The target was a DUF4357 domain-containing protein from Bacilli.

Target sequence: MIVGTLGYRVFVPMVKKVEQDLSDDHSTYLYLKRKTKKSNRTVEAICERTSEGFVVLEGSCVEVIDSPVIPASLQELRKELIEANVIRNGILQEKQLFSSPSYAAAFVLGMNTNGRTDWRDKNGRTLKELEELIDE

Starting nanobody (VHH), numbered sequentially along the chain: QVQLQESGGGLVQAGGSLRLSCAASGITVSGNRLAWYRQTPGKQRERIAIITGGGDIDYVDSVKGRFTISRDDAKNTMYLQMNSLIPEDTAVYYCNLVDFSSMPFSDFWGRGTQVTVSS

Structure prediction before any mutation:
């Protein structure tokens, strides 16, 4: 389920240094840094985990060369955003909401991937590792 | 301690130029995401120029062709060259650095510098 919502978004990235002091906050930043083989480009992206899903933030890199195997709906979204200049020069101009971390990762990487291992918190722990550490 | 210090703001007549500097300490600019934002009273902060860690550059349409973002790795400083200034460019300008290279991953901001363009 891919939601390319452009309604209301946070335009003030006043995120200060994120320290070890993690709370039971409903939103956290997750970071992705990965070199793609197709363009040999380093994709650097930030998303915010919220109660509504995974919000890829403006300023994130987006690999514009699609793998032919990504979902058709994601290919269509990426094409639409490029044509609308929401993705410009491989950089996202407006936040995008996704229902899953794998869709968010595939969106920025242009390839199918496991978002639970691609997205990491500020300490470098994958989303998978973070979910395995939760005692409930 | 990471600090970003903007300088070079001030009052300038329309058509003039300014060069903003953002000196970083405690962190390198090389290889990191660097951006300039601006904010006018009553409006949300807007990213106007960016250099990604991989070296990709982008500008919003309102400044494209007039502003140039750059960095000098030897001086550990980012710049915004602002030419052909118009009154609509009046704002507080902030530099921003996102470190994807070392843990903890971090997002840093300067305190801002005022640019005022008179008609």
């Amino acid at each position: 389920m891919i939601v390319g919502t452009l309604g209301y978004r946070v335009f003030v990235p006043m995120v200060k240094k994120v320290e070890q002091d993690l709370s039971d906050d409903h939103s956290t930043y997750l970071y992705l840094k990965r070199k793609t083989k197709k363009s040999n480009r380093t994709v650097e992206a930030i998303c915010e985990r919220t109660s509504e899903g995974f919000v890829v933030l403006e300023g994130s890199c987006v690999e514009v060369i699609d793998s032919p195997v990504i979902p058709a709906s994601l290919q269509e979204l990426r094409k639409e955003l490029i044509e609308a200049n929401v993705i410009r020069n491989g950089i996202l101009q407006e936040k995008q909401l996704f229902s899953s971390p794998s869709y968010a990762a595939a969106f920025v990487l242009g390839m199918n991937t496991n978002g639970r291992t691609d997205w990491r918190d500020k300490n470098g722990r994958t989303l998978k590792e973070l979910e395995e550490l939760i005692d409930e | 301690q990471v600090q970003l210090q903007e300088s070079g703001g001030g009052l300038v007549q329309a058509g003039g130029s300014l060069r903003l500097s953002c000196a970083a300490s405690g962190i390198t600019v090389s290889g990191n995401r660097l951006a300039w934002y601006r904010q006018t009273p009553g409006k949300q902060r807007e990213r106007i120029a960016i250099i990604t860690g991989g070296g990709d550059i982008d500008y919003v349409d309102s400044v494209k062709g007039r502003f140039t973002i750059s960095r000098d790795d030897a001086k550990n400083t980012m710049y915004l060259q602002m030419n052909s200034l118009i009154p609509e460019d009046t704002a507080v300008y902030y530099c921003n650095l996102v470190d994807f290279s070392s843990m903890p991953f971090s997002d840093f901001w300067g305190r801002g510098t005022q640019v005022t363009v008179s008609s």

All structures described here, and every gain, loss or lack of change in binding, came from computation rather than measurement.

## Variant 1

Substituting G to N at position 31 (CDR1) and S to D at position 101 (CDR3) was predicted to improve binding. Binder S101 had hydrogen-bonded to target K33, and D101 formed a salt bridge with it, plausibly a better match for the positive charge. Binder N31, like the glycine, only grazed target E44, while framework R47 gained a hydrogen bond to the target L92 backbone. Both substitutions entered the parent sequence.

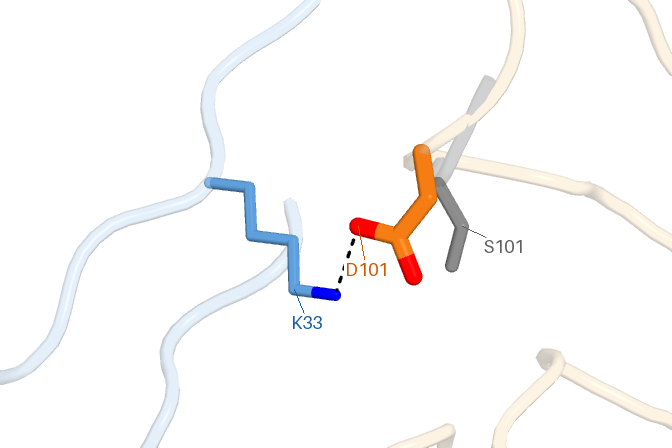
S to D at position 101 beside K33, with the old side chain gray, the new one orange and target residues blue. Only one of the repeated predictions is pictured each time, with dashes for its possible hydrogen bonds; the description keeps to bonds found in a majority of the models.

## Variant 2

With D to E at position 56 (CDR2) and M to P at position 103 (CDR3), the nanobody was predicted to bind more tightly. Binder E56 kept the salt bridge to target R41, and P103 lay against target N123 and G124 as methionine had. Binder P104 lost its packing against target K122. These contacts did not explain the gain, although proline may have stiffened the loop. Both substitutions were carried forward.

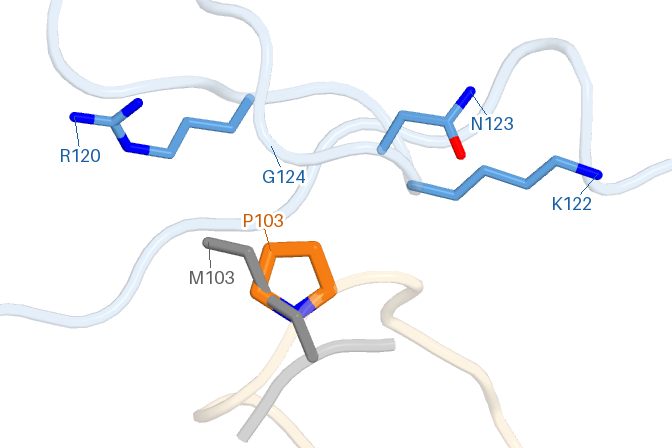
M to P at position 103, with target R120, K122, N123 and G124.

## Variant 3

R to G at position 33 (CDR1), combined with F to D at position 105 (CDR3), was predicted to impair binding severely. No reliable pose emerged. In the parent sequence, binder R33 hydrogen-bonded to the target G59 backbone, and F105 packed against target Y31, R120, K122 and G124. Glycine has no side chain to donate that bond, and aspartate seemed a poor replacement for a large nonpolar ring. Neither was retained.

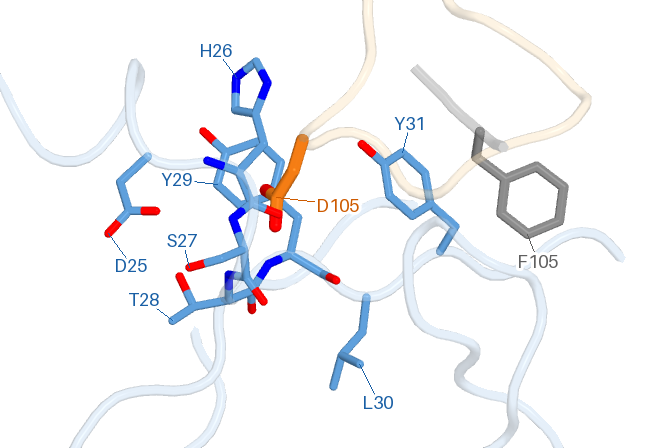
F to D at position 105, overlaid on the parent pose, with target residues D25 to Y31.

## Variant 4

A variant carrying I to V at position 50 and D to L at position 58, both in CDR2, was predicted to bind far more weakly. Its placement on the target was uncertain. Binder I50 had only brushed target G59 and I91, whereas D58 had made a salt bridge with target R88 and hydrogen bonds with N89 and Q93. Leucine's side chain can make neither kind of bond, a likely cost. The parent sequence stood.

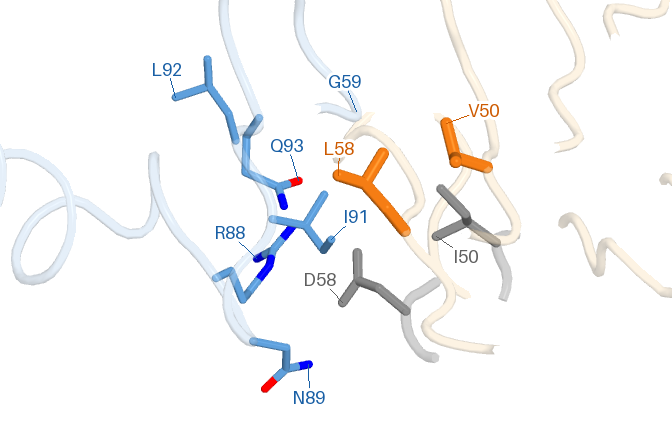
I to V at position 50 and D to L at position 58, with target G59, R88, N89, I91 and Q93.

## Variant 5

Together, R to K at position 33, G to N at position 53 and Y to D at position 59 were predicted to impair binding. Binder K33 still bonded to the target G59 backbone and added contacts with target E44 and C61. In CDR2, however, N53 and D59 lost the backbone hydrogen bonds to target E44 and R88, respectively, and framework Y37 lost its bond to target E58. The losses apparently outweighed the gains, and the variant was dropped.

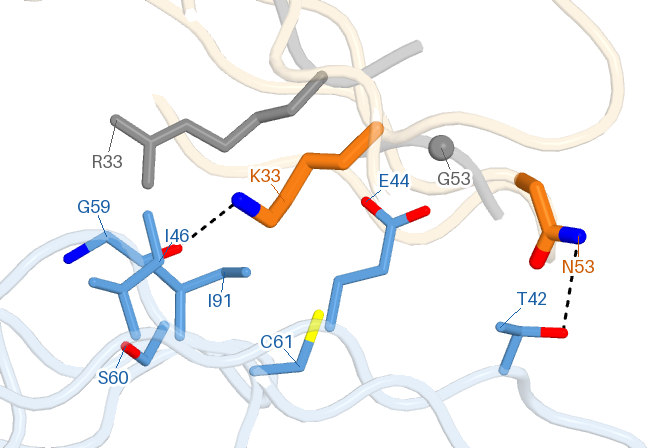
R to K at position 33 and G to N at position 53, with target T42, E44, G59 and C61.

## Variant 6

Much weaker binding was predicted for R to S at position 33 with F to Y at position 100 (CDR3). Binder Y100 preserved the ring's packing against target Y31, K33, E44, A45 and I46. The short S33 no longer reached the target G59 backbone, and framework Y37 and R47 lost their bonds to target E58. This suggested a loosened grip on that loop, though a cost from the tyrosine hydroxyl could not be excluded. Both were discarded.

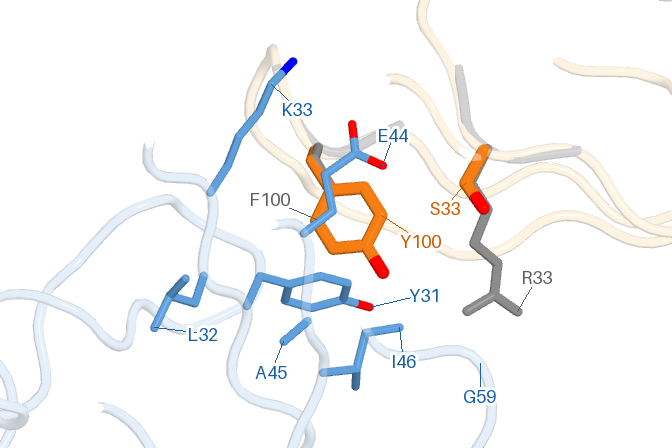
R to S at position 33 and F to Y at position 100, with target Y31, K33, E44, I46 and G59.

## Variant 7

The combination of D to W at position 58, P to N at position 104 and S to Q at position 106 was predicted to impair binding greatly. Binder W58 gave up the salt bridge to target R88, lying instead against target E58, G59 and Q93. The pose shifted, bringing binder K64 near the like-charged R88 and breaking the R33 and Y37 hydrogen bonds. Binder N104 packed against target N123 and Q106 grazed K122, apparently too little compensation. The parent sequence was kept.

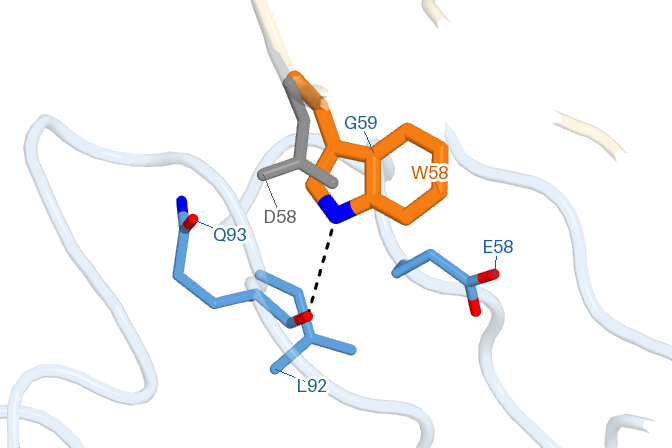
D to W at position 58, with the old binder overlaid on the new pose beside target E58, G59, L92 and Q93.

## Variant 8

Pairing D to L at position 58 with Y to E at position 59 gave a nanobody predicted to bind far more weakly. Binder L58 still touched target R88 but made none of aspartate's polar bonds, and E59 lost the backbone bond to R88. Binder D61 formed a new salt bridge with R88, so simply pairing that charge elsewhere seemed insufficient. The pair was not adopted.

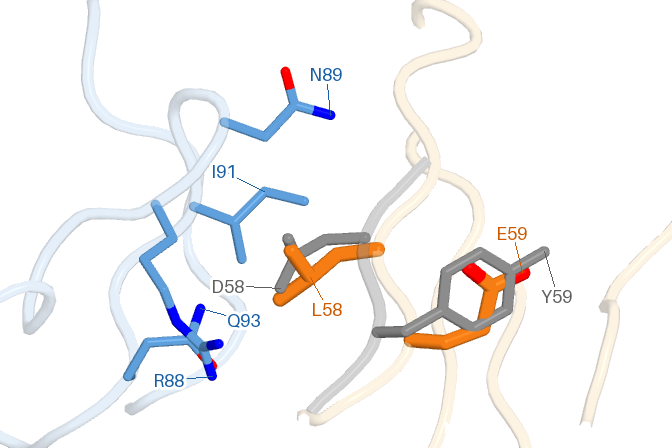
D to L at position 58 and Y to E at position 59, with target R88, N89, I91 and Q93.

## Variant 9

F to W at position 100 and D to M at position 101 were jointly predicted to impair binding sharply. Binder W100 covered the same patch as phenylalanine and added a backbone hydrogen bond to target K33, but uncharged M101 forfeited the salt bridge with that lysine. Binder R33, Y37 and R47 each lost a hydrogen bond, perhaps because the larger ring altered the fit. Neither substitution was kept.

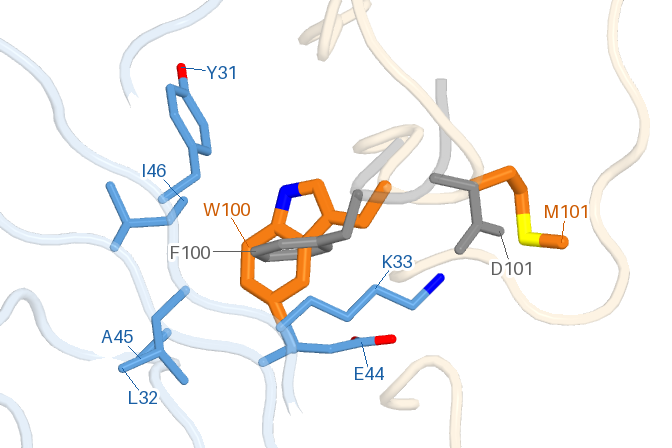
F to W at position 100 and D to M at position 101, with target Y31, K33, E44, A45 and I46.

## Variant 10

N to S at position 32, I to L at position 57 and D to N at position 99, one in each CDR, were together predicted to improve binding. Binder positions 32 and 99 made no stable target contact before or after. L57 grazed target I91 as well as N89, and binder R33 gained packing against target G59. Such small changes left the improvement largely unexplained. This variant became the parent sequence.

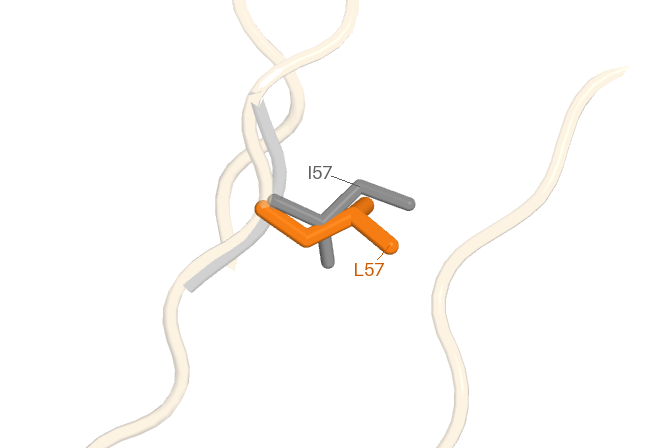
I to L at position 57, with no target residue close enough to be drawn.

## Variant 11

Binding was predicted to be greatly impaired by I to T at position 50, D to Q at position 58 and P to Y at position 103. No dependable pose was obtained. Binder I50 had packed against target G59 and I91, and P103 against N123 and G124. Glutamine can hydrogen-bond but lacks the charge with which binder D58 paired with target R88, one possible cause among the three changes. All were set aside.

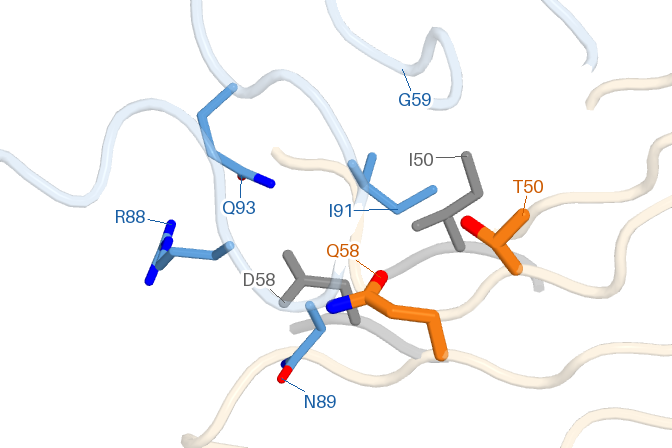
I to T at position 50 and D to Q at position 58, with target G59, R88, N89, I91 and Q93.

## Variant 12

With I to N at position 50, D to S at position 101 and F to L at position 105, the nanobody was predicted to bind more weakly. Polar binder N50 scarcely reached target I91, and S101 traded the salt bridge with target K33 for a hydrogen bond. L105 kept its backbone bond to target K122 but lost contact with R120. Each change plausibly contributed, and the parent sequence remained.

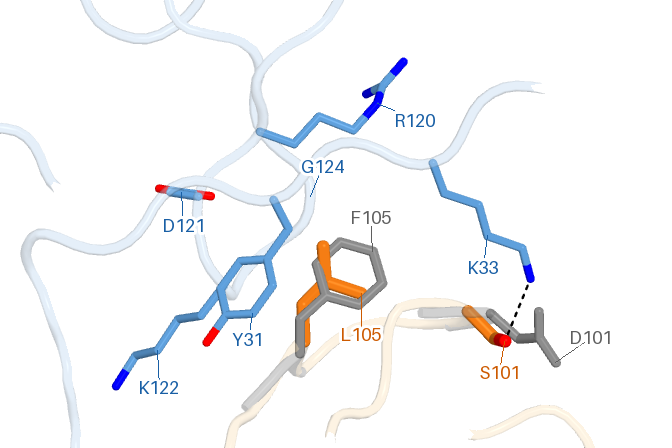
D to S at position 101 and F to L at position 105, with target Y31, K33, R120 and K122.

## Variant 13

Introducing R to Q at position 33, I to T at position 50 and F to Q at position 105 was predicted to impair binding heavily. Binder Q33 and Q105 preserved the hydrogen bonds to the target G59 and K122 backbones. However, Q33 and T50 no longer packed against G59, Q105 packed only against target Y31, and framework Y37 and R47 lost their bonds to target E58. The preserved bonds alone appeared inadequate, and the variant was rejected.

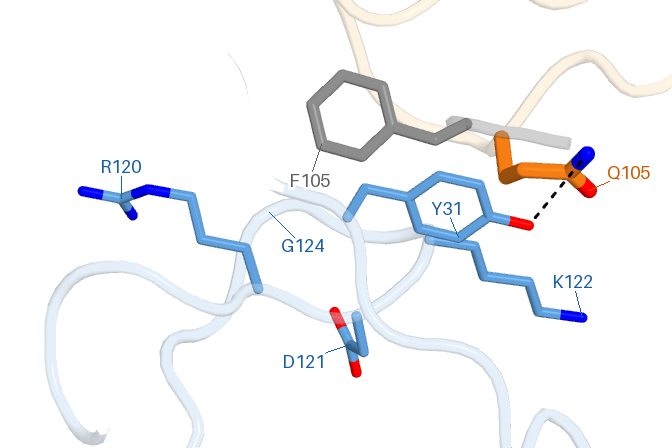
F to Q at position 105, with target Y31, R120, D121, K122 and G124.

## Variant 14

For R to N at position 33 with D to H at position 107 (CDR3), the prediction was much weaker binding. Binder H107 packed against target I46, whereas aspartate had only skirted target D24, H26, Y29 and Y31. Binder N33 lost the hydrogen bond and packing with target G59, probably through insufficient reach. Neither substitution was carried forward.

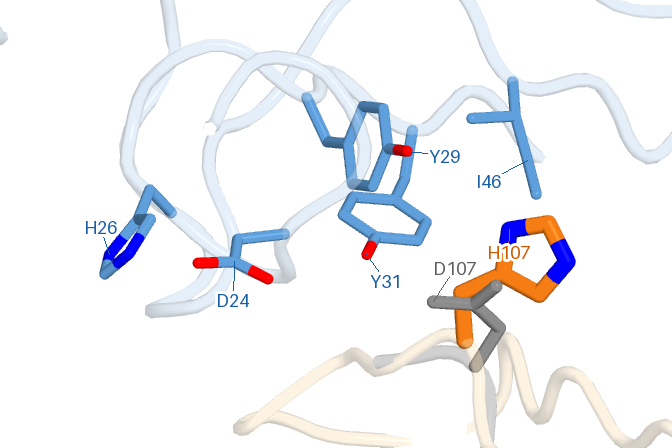
D to H at position 107, with target D24, H26, Y29, Y31 and I46.

## Variant 15

P to V at position 103 and S to A at position 106 were predicted to leave binding essentially unchanged. Binder V103 kept contact with target N123 but not G124, and A106, like serine, only brushed target Y31. Both positions appeared to tolerate these small side chains. The parent sequence was retained.

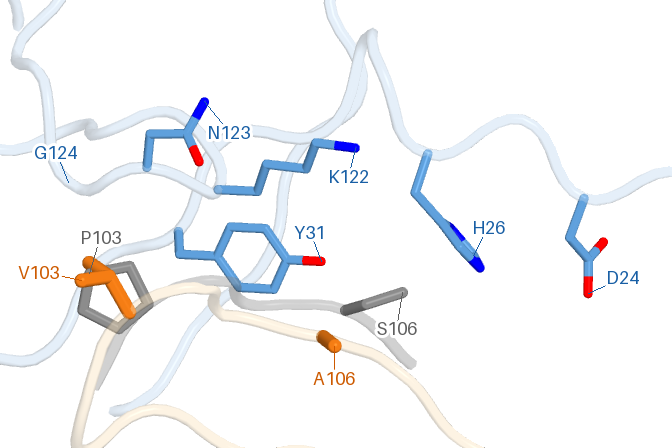
P to V at position 103 and S to A at position 106, with target D24, Y31, N123 and G124.

## Variant 16

A nanobody with R to K at position 33, Y to L at position 59 and D to W at position 101 was predicted to bind more weakly. Binder K33 kept the hydrogen bond to target G59 without the packing. L59 lost the backbone bond to target R88, suggesting that tyrosine helped position the main chain, and W101 could not replace the salt bridge to target K33. The variant was dropped.

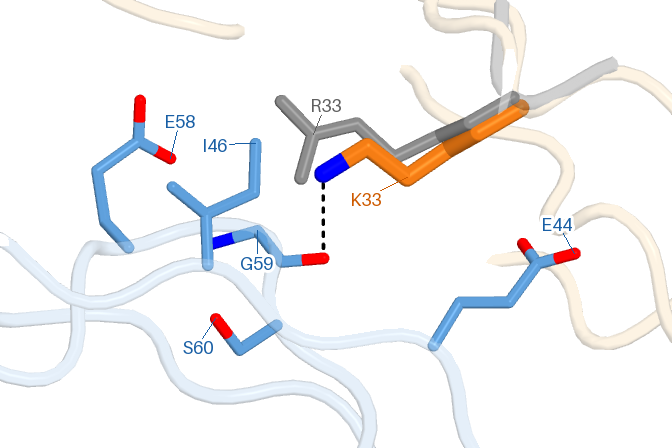
R to K at position 33, with target E44, I46, E58, G59 and S60.

## Variant 17

F to I at position 100, alongside F to W at position 105, was predicted to impair binding. Binder I100 lost contact with target A45 and I46, and D101 came near the like-charged target E44. W105 retained phenylalanine's contacts and added target G124, which binder P103 no longer packed against. Reduced coverage at position 100 was a plausible cause. Neither substitution was adopted.

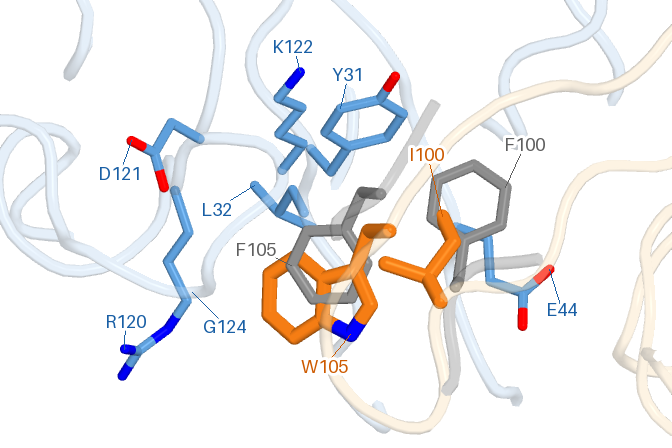
F to I at position 100 and F to W at position 105, with target Y31, E44, R120, K122 and G124.

## Final design and target preferences

Variant 10 was the best overall, predicted to bind far more tightly than the starting nanobody through a confidently modelled interface.

Final sequence: QVQLQESGGGLVQAGGSLRLSCAASGITVSNSRLAWYRQTPGKQRERIAIITGGGELDYVDSVKGRFTISRDDAKNTMYLQMNSLIPEDTAVYYCNLVNFDSPPFSDFWGRGTQVTVSS

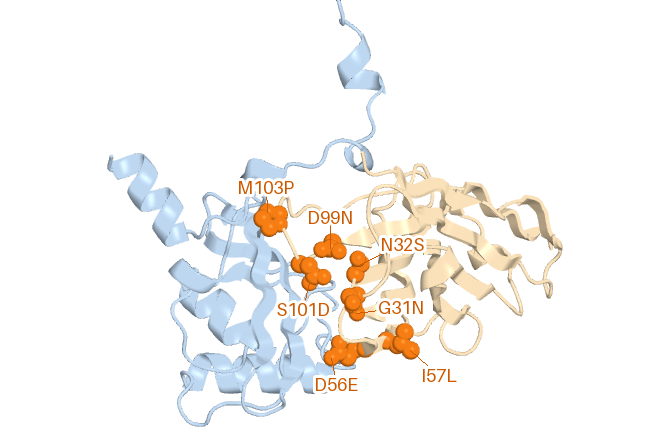
The final complex, with the target pale blue, the binder pale orange and side chains differing from the start as orange spheres.

Because substitutions always came in groups, preferences at single positions were inferred. The predictions favored acidic binder residues opposite the target's basic ones: E56 at R41, D101 at K33, and D58 at R88, where it also hydrogen-bonded to N89 and Q93. They favored phenylalanine at binder position 100, over target Y31, K33 and E44 to I46, and at position 105, against Y31, R120 and K122.

Around target E58, G59 and I91, the preferred binder residues were long, basic R33, nonpolar I50 and the unchanged framework pair Y37 and R47. Binder G53 and Y59 supplied backbone hydrogen bonds that their replacements lost, while position 103 accepted proline or valine.

The predictions argued against removing the charge at binder position 58 or 101, shrinking I50 or making it polar, and exchanging either phenylalanine, even for another aromatic residue. Every variant replacing R33 was also predicted to bind more weakly, least severely those with lysine.